A nanobody against a LexA family protein from Ralstonia syzygii

The starting design is a 117-residue nanobody that sits across a helical face of this LexA family protein and a neighbouring loop. Its structure and every outcome below are computed, with no affinity measurements behind them.

Target sequence: MNQKSLPLAGERSACPSFTDKQGQYLAFIWAYHLINGRAPAERDMQRFFGVTAPSVHHMVLNLERDGLLRRQAGIARSIELLVDHNCLPVLQPTQTVITSVLRY

Starting nanobody: QVQLVESGGGLVQPGGSLRLSCAASRSISGVFFVGWYRQAPGKERESVASHLRSGVIFYADSVKGRFTISRDNAKNTVYLQMNSLKPEDTAVYYCTTTDSRTGESSWGQGTQVTVSS

Predicted starting complex, target first:
């Protein structure tokens, strides 16, 4: 469970609501941008979450519909988050590759 | 705030290996990520590898499969194992930490890596 996908009581007025799954996508988009200086492509999200291209695209459209990001259709790496980074949950490992540093 | 000291750079021939170390002056277990960046003369600083607190790791495409980031929390040390080095890997390599809640970044002074025949 992601404890940060819904805001704490003292942060309700500053943070939108989103599902745990939406929160993980938002957290990935933020982390990727912070690290690489540009938005991820949908392919980067496919690799990280281990899901299909249609699944990523549907989630991106879902996030856009809910006002959590904006983008320019047909332009790669155009995603801009509309959620303050302090509202985002901790990005969790979702693949065995992500945890392989600590696996024996 | 946190002090970072890189070591392990040097001159190496193409195809060689180096292991960089980054010693932190205090615990880094609570930072958003630790990472390695590099800057070649006349170029912008670029991300090489990042290790998030949660265990998530990112690599630049240009180093994937050749470089491995790891951390030892007991020693407050981050490592970068660099294999199959190429002349284009020549740069000053910097260790960094960033706390997403405060936005503060700490950077080391860098260590030179030179790959030439």
């Amino acid at each position: 469970m992601n404890q940060k996908s819904l805001p704490l009581a003292g942060e309700r007025s500053a943070c939108p609501s989103f599902t745990d799954k939406q929160g993980q996508y938002l957290a990935f988009i933020w982390a990727y941008h912070l690290i690489n200086g540009r938005a991820p492509a949908e392919r980067d999200m496919q690799r990280f979450f281990g899901v299909t291209a249609p699944s990523v695209h549907h989630m991106v459209l879902n996030l856009e519909r809910d006002g959590l990001l904006r983008r320019q259709a047909g332009i790669a790496r155009s995603i801009e988050l509309l959620v303050d980074h302090n509202c985002l949950p901790v990005l969790q490992p979702t693949q065995t590759v992500i945890t392989s540093v600590l696996r024996y | 705030q946190v002090q970072l000291v890189e070591s392990g750079g040097g001159l190496v021939q193409p195809g060689g290996s180096l292991r960089l170390s980054c010693a932190a002056s205090r615990s880094i277990s609570g930072v958003f990520f630790v990472g390695w960046y590099r800057q070649a003369p006349g170029k912008e600083r670029e991300s090489v590898a990042s290790h998030l607190r949660s265990g998530v790791i990112f690599y630049a495409d240009s180093v994937k499969g050749r470089f491995t980031i790891s951390r030892d929390n007991a020693k407050n040390t981050v490592y970068l194992q660099m294999n199959s080095l190429k002349p284009e890997d020549t740069a000053v390599y910097y260790c960094t930490t960033t706390d997403s809640r405060t936005g503060e970044s700490s950077w080391g002074q860098g260590t030179q890596v030179t790959v030439s025949s």

Residues are numbered sequentially along each chain, without an antibody numbering scheme. In the nanobody's CDR1, F32 rests against the target's A31 and L34, and F33 against L34 and I35. The target's I35 also meets the nanobody's S47, S50 and F58, and its backbone forms a hydrogen bond with framework residue Y37. In CDR2, F58 reaches the target's F28, V56 lies against F48, L91 and P93, and S54 hydrogen-bonds to the backbone of L91. All mutations are in the nanobody, and each new design is built from and compared with the best so far, called the working design.

1. What happens with F58V+S100H, one mutation in CDR2 and one in CDR3? The pair is predicted to destabilize the complex severely, and no reliable binding pose emerges. F58 had covered the target's F28 and I35, while S100 only grazed H85 and N86. Valine is hydrophobic but much shorter than phenylalanine, so it may fail to span that surface, although this design cannot separate its effect from that of the histidine.

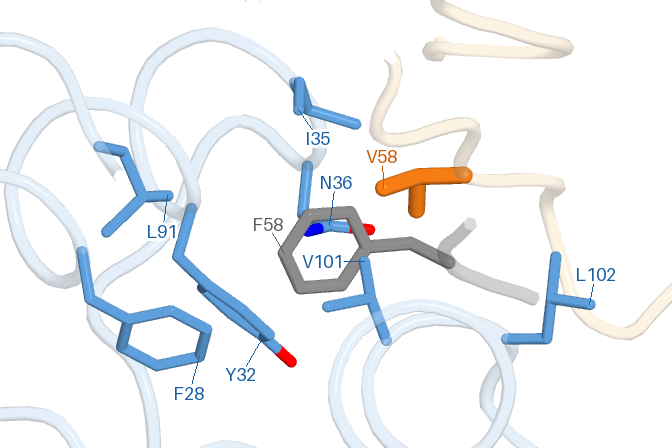
F58V is shown near the target's F28, I35 and L91, with the old side chain in gray, the new one in orange and target residues in blue. In every panel, a dashed line is a polar contact in that particular model; some don't hold up in repeat predictions, and the text doesn't count them.

2. How does the larger aromatic of F58W fare? The modelled interface deteriorates sharply. Phenylalanine's contacts with the target's F28 and I35 give way to an uncertain placement of the whole nanobody. Tryptophan keeps the aromatic character, so a reasonable inference is that this site is particular about size and shape.

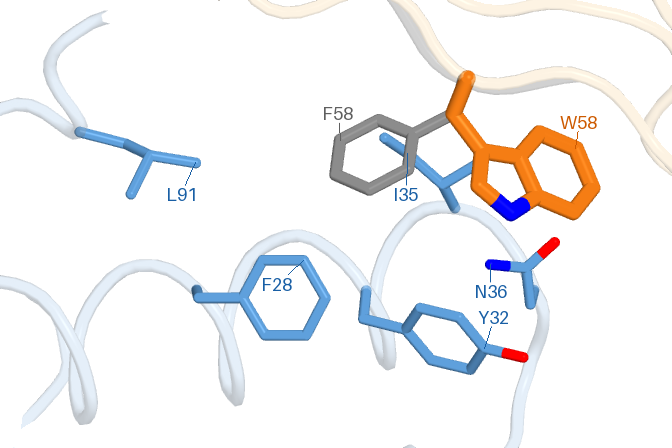
F58W, laid onto the earlier design's pose, is shown with the target's F28, I35 and L91.

3. What does S50Y do in CDR2? It is predicted to destabilize the complex greatly. The small serine sat directly against the target's I35, and with tyrosine there is no dependable pose. Several nanobody side chains already surround I35, probably leaving too little room for another ring.

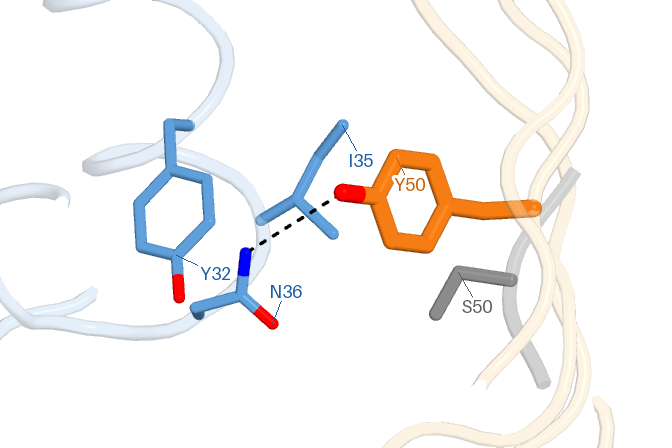
S50Y is shown beside the target's Y32, I35 and N36.

4. And F32L+H51F, which removes a phenylalanine from CDR1 and adds one to CDR2? The modelled interface deteriorates, and the pose becomes uncertain. F32 had leaned on the target's A31 and L34, whereas H51 had no consistent contact. Leucine may cover that helix less well than a flat ring, or the new phenylalanine may disturb CDR2. The starting sequence remains the working design.

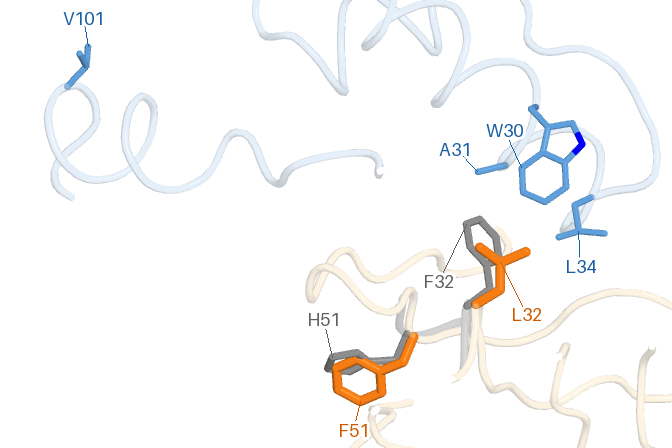
F32L+H51F is shown with the target's W30, A31 and L34.

5. What comes of F32Y+R53H? This combination is predicted to stabilize the complex. The nanobody's Y32 keeps the contacts with the target's A31 and L34 and adds W30, while H53 only brushes V90, as the arginine did. Elsewhere, F58 gains a contact with the target's L91. The tyrosine's wider coverage is a plausible explanation, but neither mutation is tested alone. Both enter the working design.

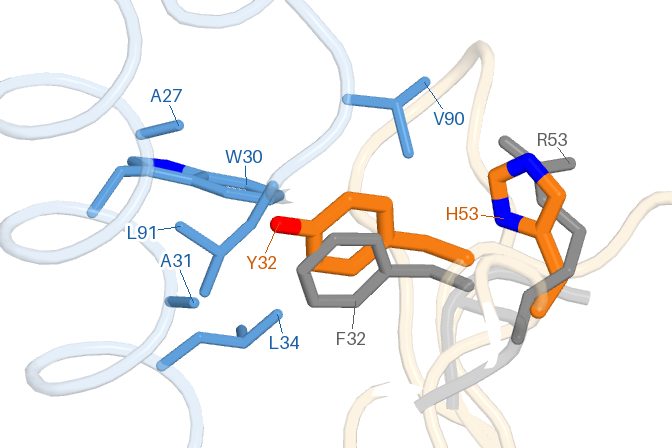
F32Y+R53H is shown with the target's W30, A31, L34 and V90.

6. What if G55F gives a CDR2 glycine an aromatic side chain? A steep deterioration of the modelled interface follows, with no trustworthy pose. G55 had made only a glancing contact with the target's P93, too little to explain the result. Phenylalanine might disturb the loop that holds S54 and V56 against the target, but that is conjecture.

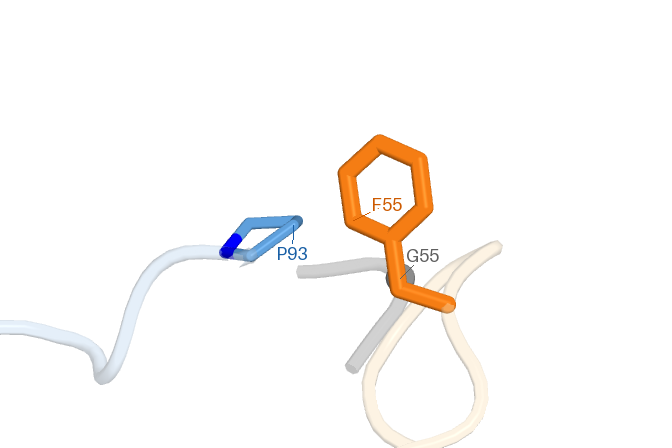
G55F, laid onto the earlier design's pose, is shown next to the target's P93.

7. How does the complex respond to V56S next door? The prediction is a strong destabilization. In the working design, V56 nestles among the target's F48, L91, Q92 and P93, and with serine the nanobody has no clear placement. A small polar side chain probably cannot replace valine's branched hydrocarbon in these largely nonpolar surroundings.

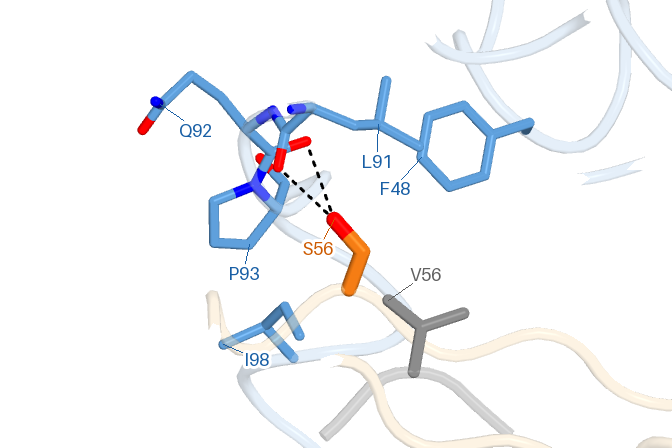
V56S is shown among the target's F48, L91, Q92 and P93.

8. What is the effect of the positive charge introduced by F58K? The modelled interface deteriorates drastically, and no convincing pose remains. F58 in the working design touches the target's F28, I35, F48 and L91, all hydrophobic. Lysine has the length to reach them, but it lacks the ring's broad face and would likely pay heavily for burying its charge there.

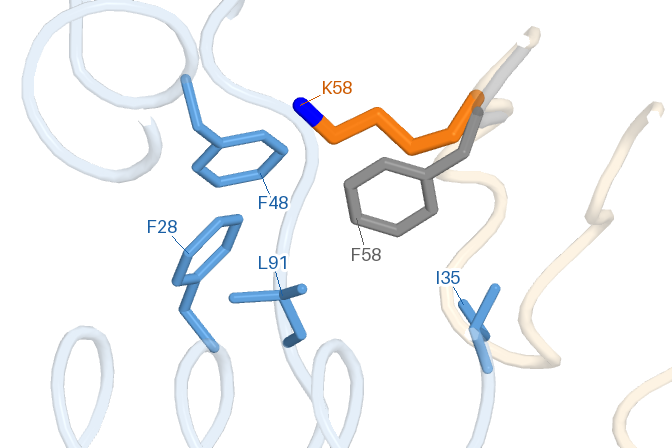
F58K, laid onto the earlier design's pose, is shown with the target's F28, I35, F48 and L91.

9. What difference does a single methyl group make in G103A? The modelled interface improves. This CDR3 glycine had scarcely reached the target's H85, whereas alanine settles against both H85 and W30. The methyl appears to fill a small space beside those rings, and it may also make the loop less flexible. A103 joins Y32 and H53 in the working design.

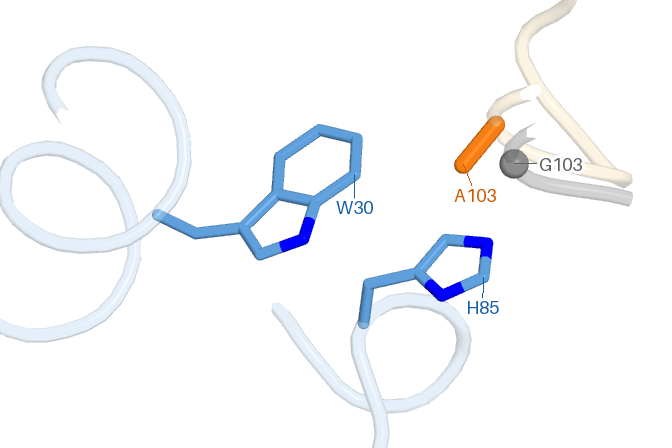
G103A is shown beside the target's W30 and H85.

10. What happens when F58G removes a side chain altogether? The complex is predicted to be greatly destabilized, without a reliable pose. Glycine has nothing to offer the target's F28, I35, F48 and L91. Together with the valine, tryptophan and lysine designs, this suggests that the site needs both the hydrophobic surface and the particular dimensions of phenylalanine.

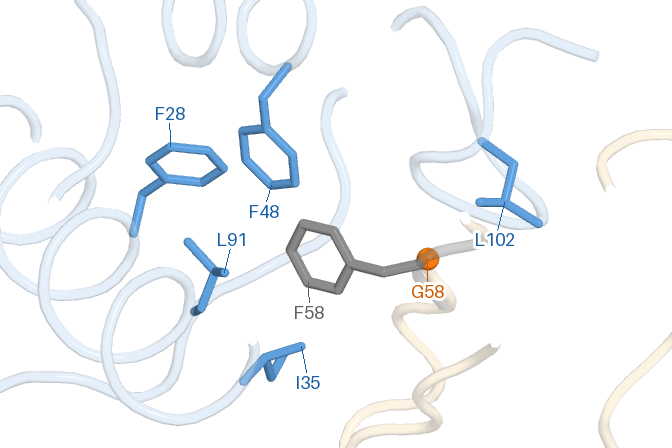
F58G, laid onto the earlier design's pose, is shown with the target's F28, I35, F48 and L91.

11. How about F33V+G55H? The modelled interface comes out essentially unchanged, and neither mutation is kept. F33 had pressed against the target's L34 and I35, which valine only skims, and position 55 has no persistent contact before or after. An aromatic ring therefore seems dispensable at 33. Since histidine is accommodated at 55, at least in this pairing, the G55F result is unlikely to reflect a strict need for glycine.

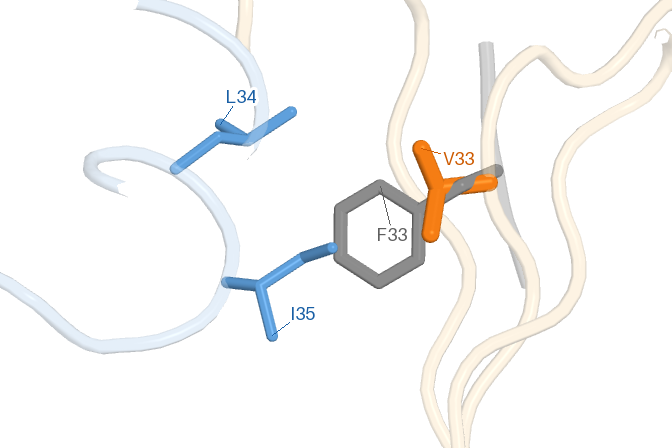
F33V is shown with the target's L34 and I35.

12. Where does V56G+T102H lead? It leads to a much weaker predicted complex, with no well-defined pose. Glycine removes the side chain that met the target's F48, L91, Q92 and P93, while T102 in CDR3 had only been at the edge of H85. Loss of the valine is the likelier cause, given the V56S design, though the histidine may contribute.

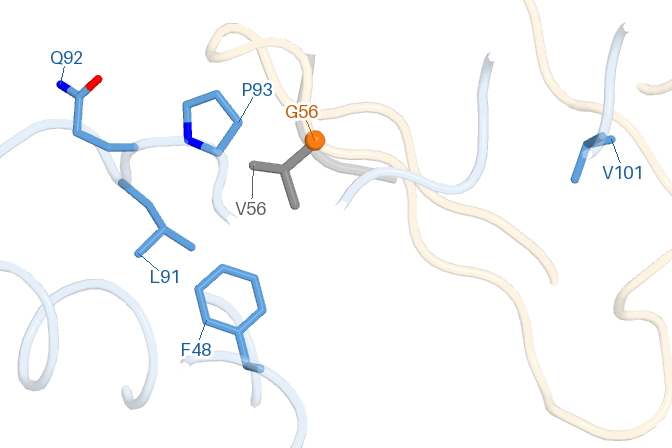
V56G is shown with the target's F48, L91, Q92 and P93.

13. What do we get from V56N+Y59W, both in CDR2? The modelled interface deteriorates heavily. N56 keeps the contact with the target's F48 but loses L91, Q92 and P93. W59 just grazes the target's V101, where tyrosine had no consistent contact. The nanobody's L52 also loses its contact with L91, and its D61 loses a salt bridge to R47. A polar amide seems a poor substitute for valine here, although the tryptophan could share responsibility.

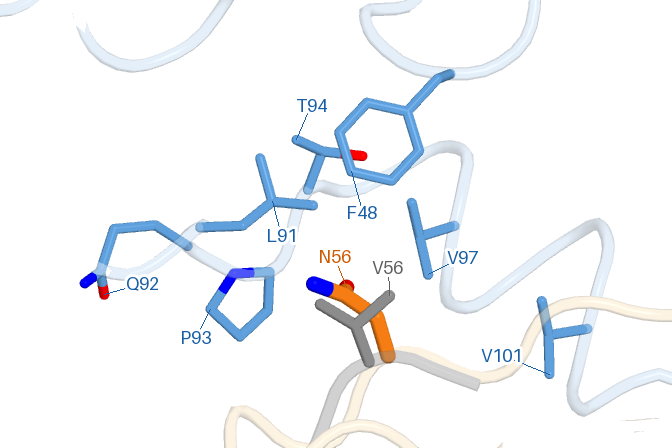
V56N is shown with the target's F48, L91, Q92 and P93.

14. What does S100F change in CDR3? Predicted stability stays about level, so the serine is retained. S100 lightly touched the target's H85 and N86. Phenylalanine extends that to W30 and L88, but all these contacts remain faint, and the firmer contact that the nanobody's H53 makes with V90 brings no evident benefit. The ring apparently fits at the rim without finding a place to bury itself.

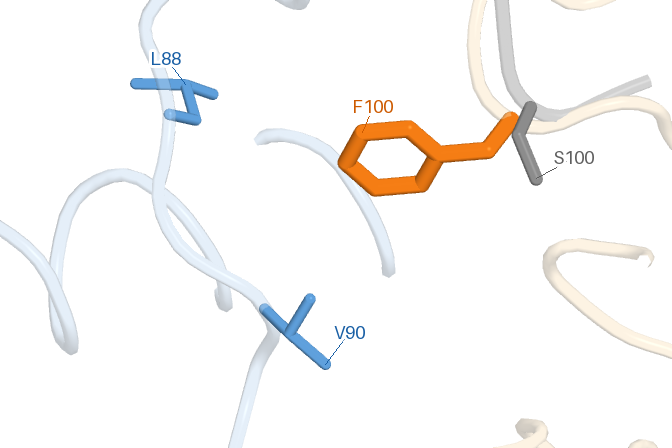
S100F is shown near the target's L88 and V90.

15. What follows from F33L in CDR1? The mutation is predicted to stabilize the complex, and it is carried into the working design. Leucine lies against the target's L34 and I35 just as phenylalanine did, while the nanobody's Y32 gives up its contact with A31. The contacts alone do not explain the gain. Leucine may fit these aliphatic neighbours more comfortably than a rigid ring while reaching farther than valine.

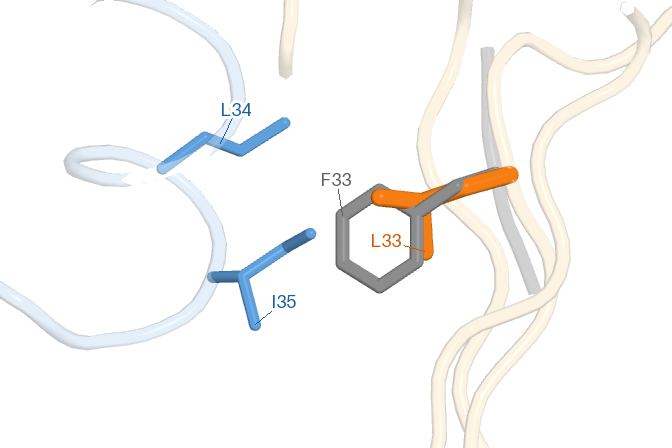
F33L is shown against the target's L34 and I35.

16. How does L33D, similar in shape but negatively charged, compare? The modelled interface deteriorates severely, and the pose is no longer dependable. Leucine's partners on the target, L34 and I35, have side chains that offer a carboxylate neither hydrogen bonds nor a countercharge. The results with phenylalanine, valine, leucine and aspartate all fit a preference for a nonpolar residue at 33.

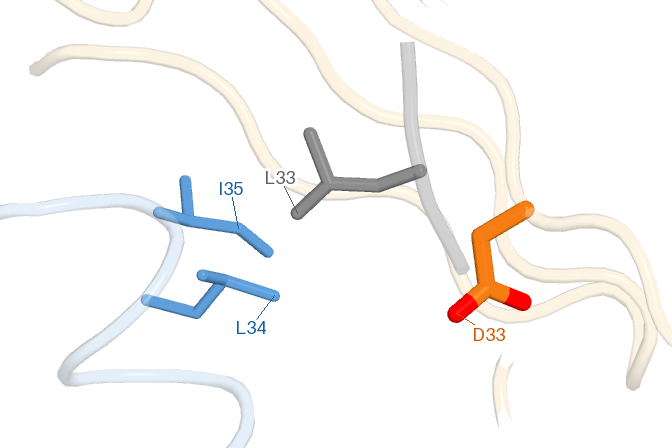
L33D is shown with the target's L34 and I35.

17. What does aspartate do one position earlier, in Y32D? It is predicted to destabilize the complex. The nanobody's Y32 had covered the target's W30 and L34, and D32 makes no lasting contact. In CDR3, A103 loses its contact with H85, and a new backbone hydrogen bond between S100 and the target's W30 does not make up the difference. The ring may help position CDR3 as well as touch the target itself.

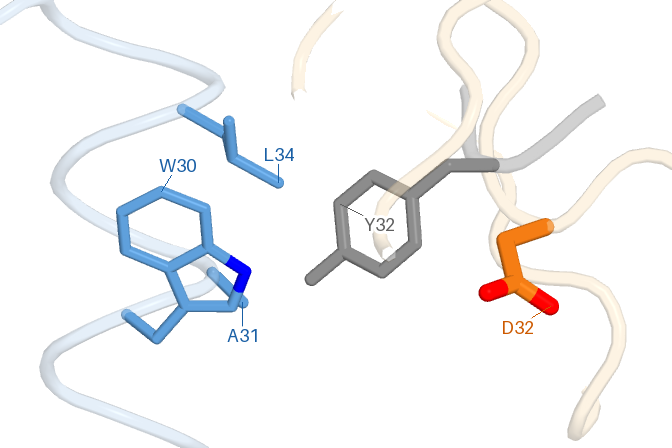
Y32D is shown with the target's W30, A31 and L34.

18. And what of glycine at the same position, Y32G? Here the deterioration of the modelled interface is large. The contacts with the target's W30 and L34 disappear, and the nanobody's A103 again comes away from H85. Since this happens without any added charge, the missing ring is probably the common problem in both designs.

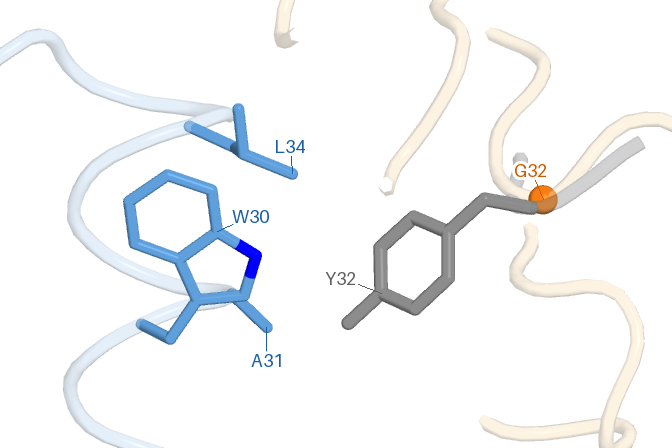
Y32G is shown with the target's W30, A31 and L34.

The best design overall is the one reached in design 15, carrying F32Y+F33L+R53H+G103A. It is predicted to form a far more stable complex than the starting nanobody, and its interface is modelled with confidence.

Final nanobody: QVQLVESGGGLVQPGGSLRLSCAASRSISGVYLVGWYRQAPGKERESVASHLHSGVIFYADSVKGRFTISRDNAKNTVYLQMNSLKPEDTAVYYCTTTDSRTAESSWGQGTQVTVSS

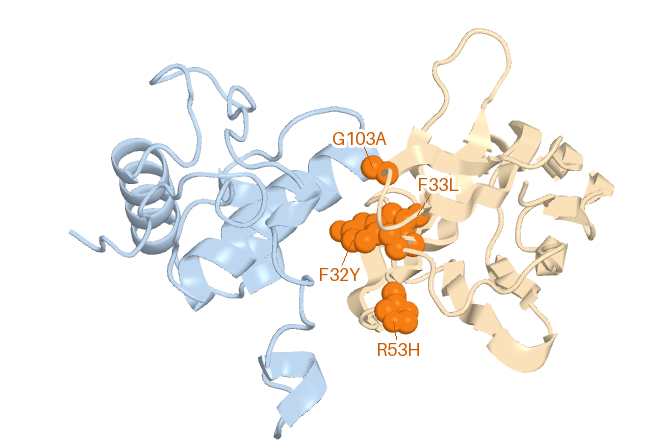
The whole final complex is shown with the target in pale blue, the nanobody in pale orange and the side chains that differ from the start as orange spheres.

What does this target want from a binder? The predictions favor closely fitted, mostly nonpolar side chains, above all in CDR2. They favor phenylalanine at nanobody position 58, against the target's F28, I35, F48 and L91, and valine at 56, against F48 and the loop from L91 to P93. In CDR1 they favor an aromatic ring at 32, with tyrosine covering the target's W30 and L34, and leucine at 33 against L34 and I35. Small residues suit the tighter spaces: serine at 50 beside the target's I35, and alanine at 103 beside W30 and H85.

Around this core, the final model has hydrogen bonds from the nanobody's Y37 and S54 to the backbone of the target's I35 and L91, a backbone hydrogen bond between R101 and the target's H85, and packing of L52 on L91 and T98 on L34. None of these nanobody positions is tested by mutation. The predictions argue against charge at 32, 33 or 58, against stripping the side chain from 32, 56 or 58, and against polar residues at 56. They also disfavor tyrosine at 50, phenylalanine at 55 and tryptophan at 58, and they show no gain from an added ring at the rim position 100.